The target is the PhnA protein from Oceanospirillaceae.

Target sequence: MSRSHAHHQERTSGLSIFGKDLVRRSGAHCELCDAHRVALHIYEVPPAPKLPDLNDCLMLCDLCLDQIERPKRRDNNHWRCLNHAIWSDVPVVKMLAIAMLQQVAEEEPWALALFEQVYLTDDELRWQAQITLP

Starting nanobody (VHH), numbered sequentially along the chain: QVQLVESGGGLVQPGGSLRLSCAASGRSFRIYGMNWVRQPPGKGLEWVSGISWNGRLTTYADSVEGRFTIIRDNDKKMVYLQMTSLKTEDTAVYYCARTYSLRSELDYEGQGTQVTVSS

Computed backbone of the complex, before any changes:
Amino acid sequence: MSRSHAHHQERTSGLSIFGKDLVRRSGAHCELCDAHRVALHIYEVPPAPKLPDLNDCLMLCDLCLDQIERPKRRDNNHWRCLNHAIWSDVPVVKMLAIAMLQQVAEEEPWALALFEQVYLTDDELRWQAQITLP
Amino acid sequence: QVQLVESGGGLVQPGGSLRLSCAASGRSFRIYGMNWVRQPPGKGLEWVSGISWNGRLTTYADSVEGRFTIIRDNDKKMVYLQMTSLKTEDTAVYYCARTYSLRSELDYEGQGTQVTVSS
């Protein structure tokens, strides 16, 4: 009945429309760590647009979600998957992977070295500048 | 841990020029986007300019575009703001701030440097 509740229901319905395309694109794997046979969730790379957009969404497992949303509990060894994920042909996966790599690079020399090899187009740089992770 | 120290402010006449400097410490400087923000007398903070971590993307507020240039030197861990054609409304305390998207879009730590544009 509140505005917040109605808005949440509308957004969830909009995201569910993407489910078929996301399962097909991901092959039912986590698009960051490539885990399979696990629960997967639609993740919107922040900041969420006013209207849901498939190009801002990817499929993530619970572990990747926890590792993104709880930075104080971050296991940087989990993020070794970024050695592969930053080269993804899927733009939103590449961009989220690079945003996570930037966080890990504060603590890990391997991640800093990898981050320094990243080349982004001008459009990708503009996108990177807008991403806001918790 | 990044510490930011601003300098280069001063009193200047309208139409004049100044170059502000921001010295950063810490080995992770080259992973941050950097920004200049300012606080005019009696007003809140406003964003002035930004530069990406690799220096390739620069952005400017409409009020300063064409007059200010942001530059970074990753080897010296410095960010500069070259200001020209200064106006009285550019009078403010200027801060540099890092862009690191962990918890906030702008995160400033220094004392700032005063720019006063006055006849």

All structures here are computed, so every effect on binding is a prediction and not a measurement.

## Variant 1: Asn54Asp

Asn54Asp in the binder leaves the modelled interaction about level with the starting design, which remains the running best. Both side chains, similar in size and shape, rest against target Leu125. Elsewhere, binder Trp53 loses its hydrogen bond to target Gln128 and binder Tyr100 its packing against target Glu106, at no evident cost.

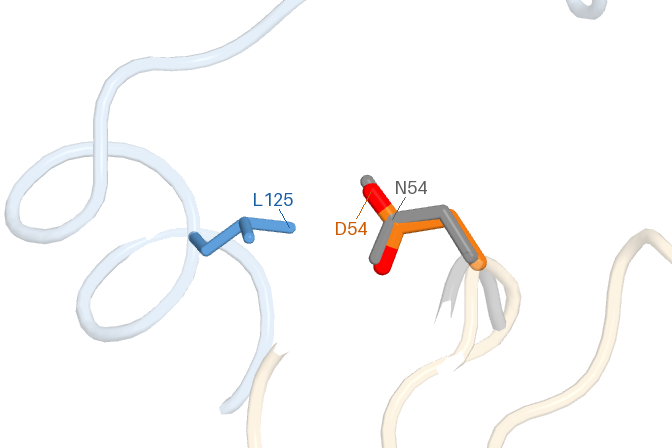
Asn54Asp beside target Leu125, with the old side chain in gray, the new one in orange and the target in blue. Here and below, any dashes link polar atoms that lie close in one sampled model; some don't hold up in repeat predictions, and the text doesn't count them.

## Variant 2: Tyr100Arg

With Tyr100Arg, the prediction is essentially unchanged, and the mutation is not kept. The tyrosine lies against Gln102, Gln103 and Glu106 on a target helix. Arginine exchanges this packing for a salt bridge to Glu106, while binder Trp53 gains contact with target Leu125. The new contacts may roughly repay the lost ones.

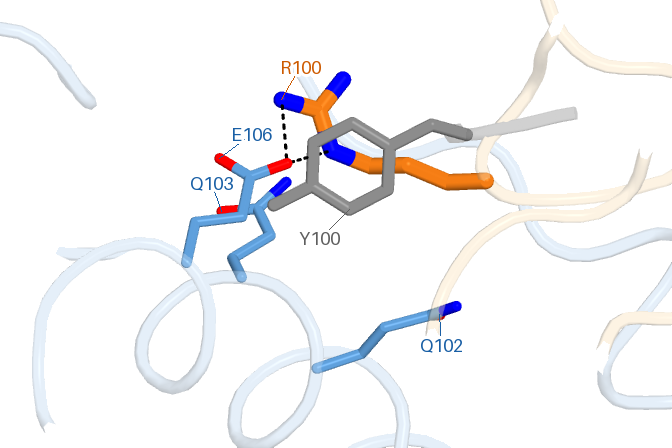
Tyr100Arg with target Gln102, Gln103 and Glu106.

## Variant 3: Ser28Thr/Trp53Ser

Ser28Thr/Trp53Ser comes out behind the starting design in the prediction. Originally, binder Ser28 only grazes target Glu106, whereas Trp53 lies against target Phe115 and hydrogen-bonds to Gln128. The variant cannot be placed reliably on the target, so its contacts are unknown. Removal of the large aromatic side chain is a plausible cause, although the two mutations are not separated.

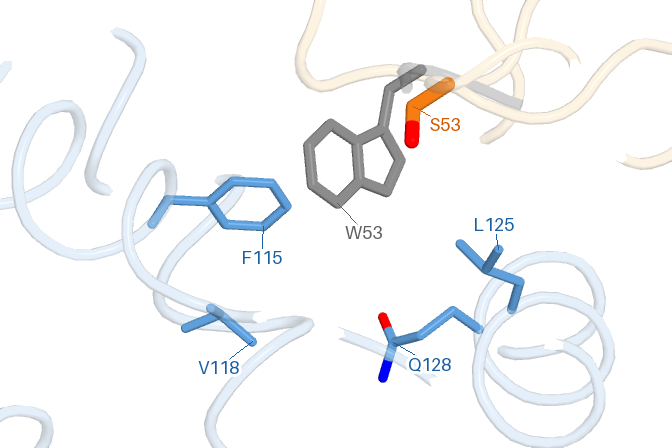
Trp53Ser with target Phe115, Val118, Leu125 and Gln128.

## Variant 4: Ile31Met

The modelled interaction gets weaker with Ile31Met. Binder Ile31 fits against target Ala105, Glu106 and Phe115, and its backbone hydrogen-bonds to Gln102. The model gives no dependable arrangement for the methionine variant. A compact, branched side chain may suit this helical surface better than a longer, flexible one, and isoleucine stays.

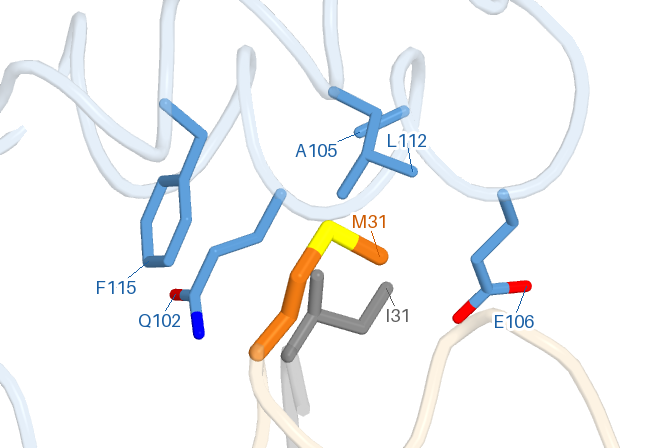
Ile31Met among target Gln102, Ala105, Glu106, Leu112 and Phe115.

## Variant 5: Leu57Lys

Leu57Lys brings a predicted loss against the starting design. Binder Leu57 leans on target Leu125 and Arg126, but where the lysine would sit is uncertain. A positive charge is probably a poor match for a patch formed by a nonpolar leucine and a positively charged arginine.

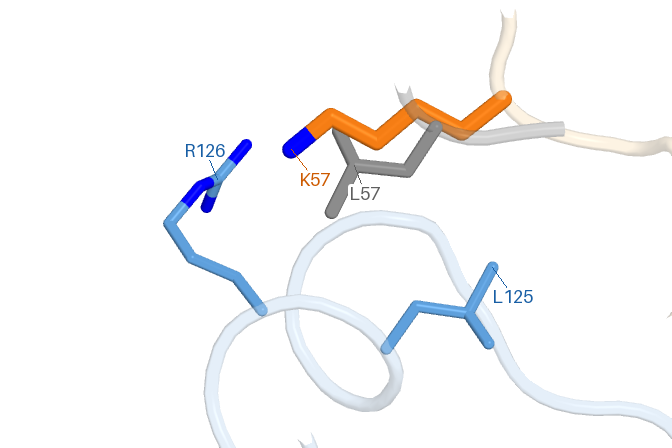
Leu57Lys beside target Leu125 and Arg126.

## Variant 6: Arg103Ala

Arg103Ala scores above the starting design in the prediction and becomes the running best. Binder Arg103 merely brushes target Lys72 and Leu133. Alanine settles against target Gln130 and forms a hydrogen bond with Ala129, backbone to backbone.

Nearby, binder Leu102 gains contact with target Ala129, and the backbone of binder Tyr100 bonds to target Gln128, although Tyr100 gives up its packing against Glu106. The small side chain seems to let this loop approach closely enough for its main chain to take part.

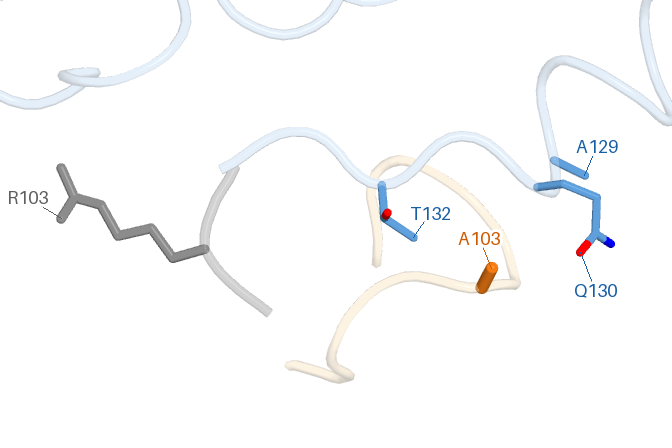
Arg103Ala near target Ala129, Gln130 and Thr132, with the old binder superimposed on the new pose.

## Variant 7: Ser52Tyr

Ser52Tyr falls behind the running best in the prediction. Binder Ser52 touches target Leu125, and tyrosine extends that contact to Arg126 and Ala129. However, two recently gained contacts disappear: the backbone bond from binder Tyr100 to target Gln128, and the packing of binder Leu102 against target Ala129. The bulky ring may win its own contacts by displacing the neighboring loop.

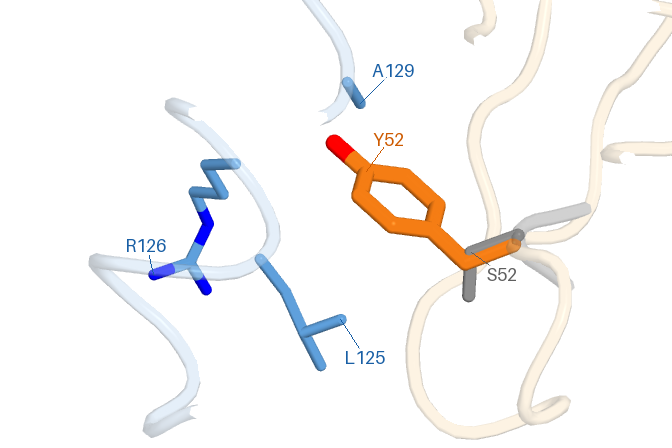
Ser52Tyr with target Leu125, Arg126 and Ala129.

## Variant 8: Tyr100Ile

Tyr100Ile weakens the modelled interaction and is not kept. In the running best, binder Tyr100 lies against target Gln102 and Gln103, hydrogen-bonds to Glu106, and bonds through its backbone to Gln102 and Gln128. Isoleucine holds no lasting contact. Since arginine is tolerated in the starting design, the position may need reach and a polar tip more than a ring as such.

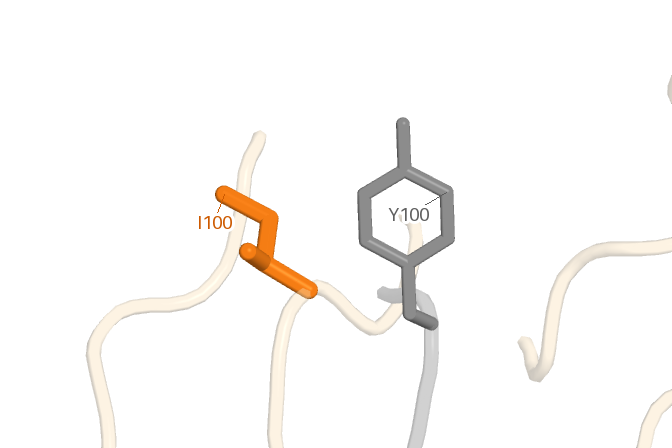
Tyr100Ile, with the old binder superimposed on the new pose and no target residue near enough to draw.

## Variant 9: Ser28Thr/Trp53Phe

Ser28Thr/Trp53Phe gives a predicted gain, and both mutations join Arg103Ala in the running best. Binder Thr28 meets target Glu106, where serine has no persistent contact. Binder Trp53 rests only on target Phe115, but phenylalanine reaches Leu120, Leu125 and Gln128 as well. The smaller ring appears to fit this largely nonpolar patch more snugly. Both mutations add contacts, so neither can take sole credit.

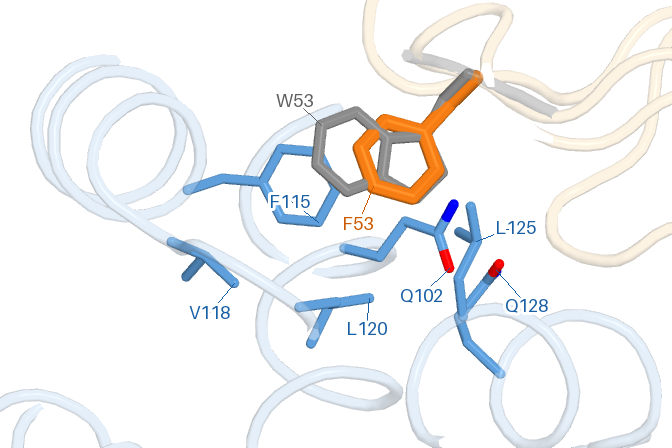
Trp53Phe among target Gln102, Phe115, Val118, Leu120, Leu125 and Gln128.

## Variant 10: Arg56Ala

With Arg56Ala, the modelled interaction gets much weaker. Binder Arg56 forms a salt bridge with target Asp122, hydrogen-bonds to the backbone of Leu120 and lies along Leu125. Alanine retains only a glancing contact with Leu125. The large loss probably reflects removing charge pairing, hydrogen bonding and packing at once, and arginine stays.

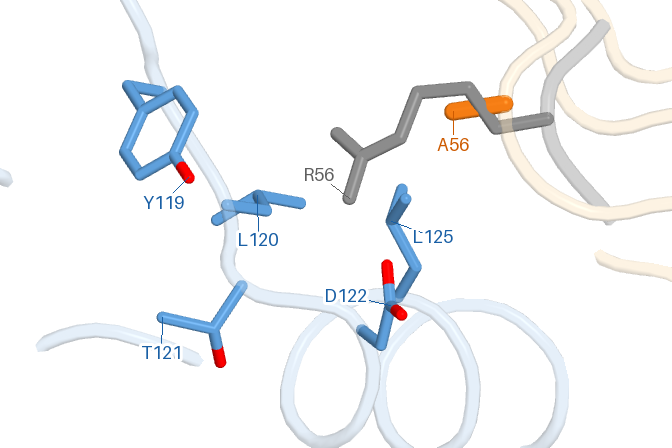
Arg56Ala with target Tyr119, Leu120, Thr121, Asp122 and Leu125.

## Variant 11: Ser101Thr

Ser101Thr makes no clear difference to the prediction, and the running best keeps serine. Both binder residues touch target Ala129 and hydrogen-bond to the backbone of Ile131. Threonine adds packing against target Gln128 but lacks serine's bond to the Ala129 backbone, an exchange that appears roughly even.

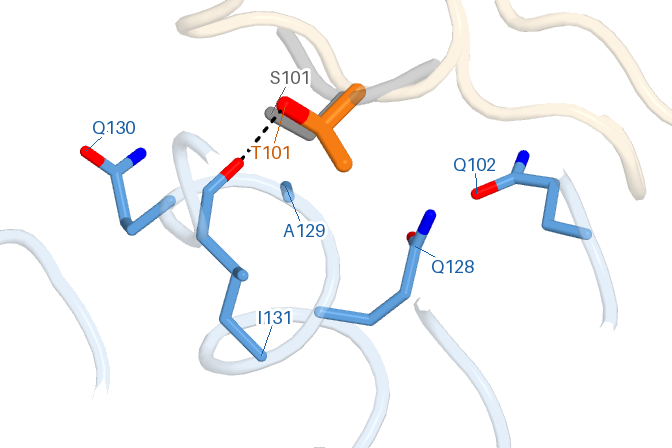
Ser101Thr with target Gln102, Gln128, Ala129, Gln130 and Ile131.

## Variant 12: Tyr32Phe

Tyr32Phe comes out ahead in the prediction and is carried forward. Binder Tyr32 hydrogen-bonds to target Glu106, whereas phenylalanine, lacking the hydroxyl, simply rests against it. An interface hydrogen bond must repay the cost of separating its partners from water. This one may not, particularly as binder Tyr100 already offers the glutamate a partner.

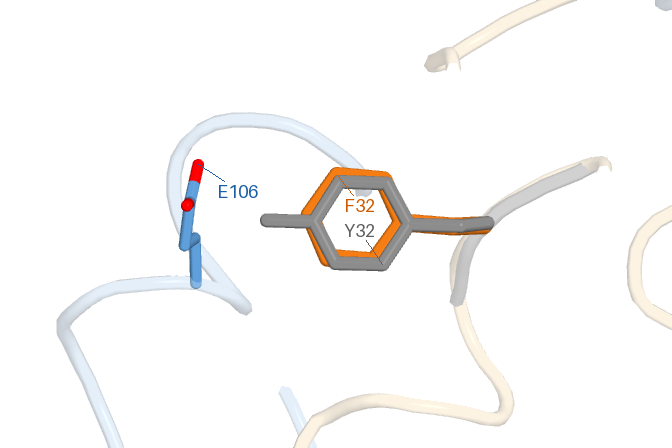
Tyr32Phe beside target Glu106.

## Variant 13: Tyr100Val

In the prediction, Tyr100Val scores far below the running best. Valine maintains none of the tyrosine's contacts with target Gln102, Gln103, Glu106 and Gln128. The adjacent loop also changes partners: binder Thr28 leaves target Glu106, binder Ile31 trades target Ala105 and Glu106 for Leu112, and binder Phe32 picks up target Gln102. As with isoleucine, a short, branched, nonpolar side chain seems unable to span the gap to the helix.

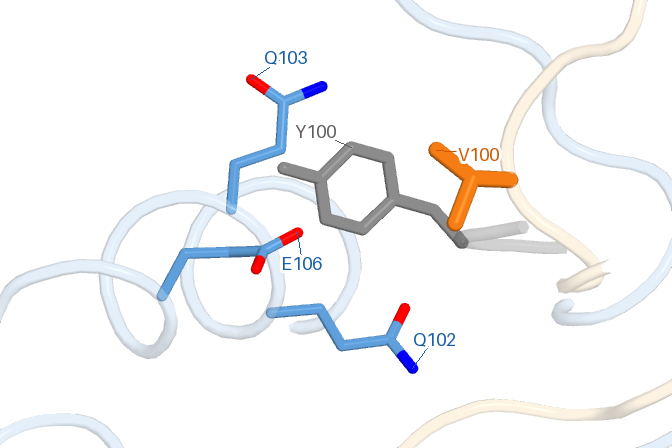
Tyr100Val with target Gln102, Gln103 and Glu106.

## Variant 14: Leu106Pro

The modelled interaction gets stronger with Leu106Pro, which enters the running best. Neither leucine nor proline at this binder position stays in contact with the target, so contacts do not explain the gain. Proline restricts the backbone and might steady the loop carrying binder residues 100 to 103, but that is conjecture.

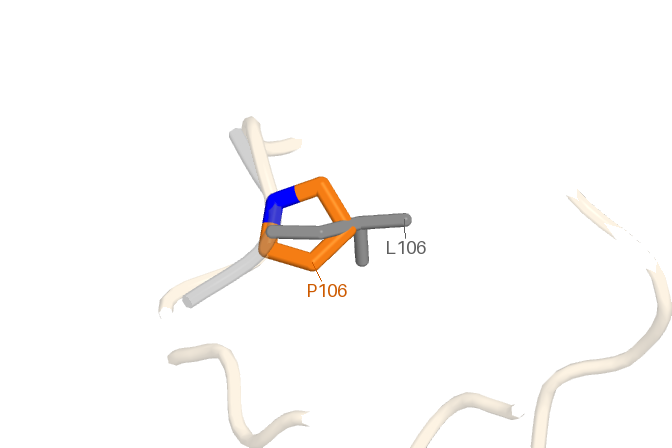
Leu106Pro, with no target residue near enough to draw.

## Variant 15: Arg27Val/Phe53Val

Arg27Val/Phe53Val produces a large predicted loss, and neither mutation is kept. Binder Arg27 only skims target Pro109 and Leu112, and its replacement skims Leu112. At binder position 53, packing against target Phe115, Leu120, Leu125 and Gln128 gives way to a faint touch on Gln102.

Binder Ile31 also loses its packing against target Gln102, and binder Ser101 swaps packing against target Ala129 for a hydrogen bond to its backbone. Loss of the ring is the likelier cause, though a contribution from Arg27Val cannot be excluded.

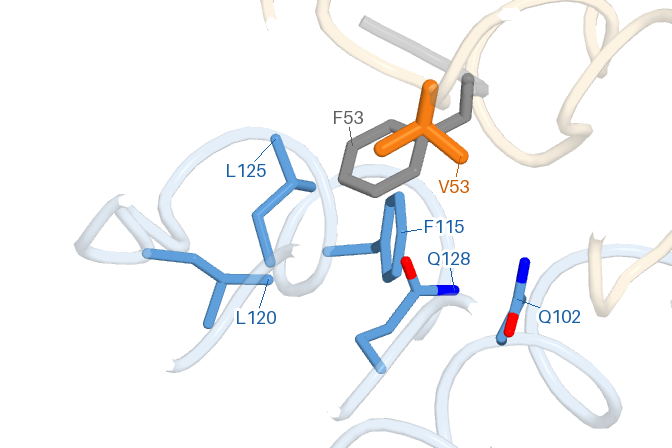
Phe53Val with target Gln102, Phe115, Leu120, Leu125 and Gln128.

## The final design

The best design overall is variant 14, which carries Ser28Thr/Tyr32Phe/Trp53Phe/Arg103Ala/Leu106Pro. It comes out far ahead of the starting design in the prediction, and its interface is modelled with confidence.

Final sequence: QVQLVESGGGLVQPGGSLRLSCAASGRTFRIFGMNWVRQPPGKGLEWVSGISFNGRLTTYADSVEGRFTIIRDNDKKMVYLQMTSLKTEDTAVYYCARTYSLASEPDYEGQGTQVTVSS

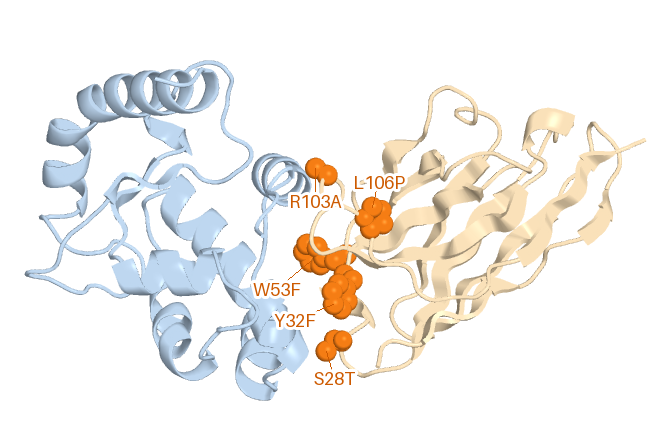
The whole final complex, with the target in pale blue, the binder in pale orange and the side chains that differ from the start as orange spheres.

## What this target wants from a binder

Around target Phe115, Leu120 and Leu125, the predictions favor well-fitted nonpolar side chains: isoleucine at binder position 31, phenylalanine at 53 and leucine at 57. The evidence for position 53 comes only from paired mutations. At the edge of this patch, they strongly favor keeping binder Arg56, which pairs with target Asp122.

Along the target helix bearing Gln102, Gln103 and Glu106, they favor a long side chain with a polar tip at binder position 100, and phenylalanine over tyrosine at 32. In the final model, binder Thr28 also touches target Glu106, and binder Arg98 forms a salt bridge with it. Against target residues 128 to 131, the preference is for close backbone hydrogen bonding, with serine or threonine at binder position 101 and alanine at 103. Proline is favored at binder position 106, without steady contact of its own.

The predictions argue against methionine at binder position 31, a bulky ring at 52, lysine at 57 and short, branched side chains at 100. They also disfavor trimming Arg56 to alanine and, most likely, removing the aromatic ring at 53.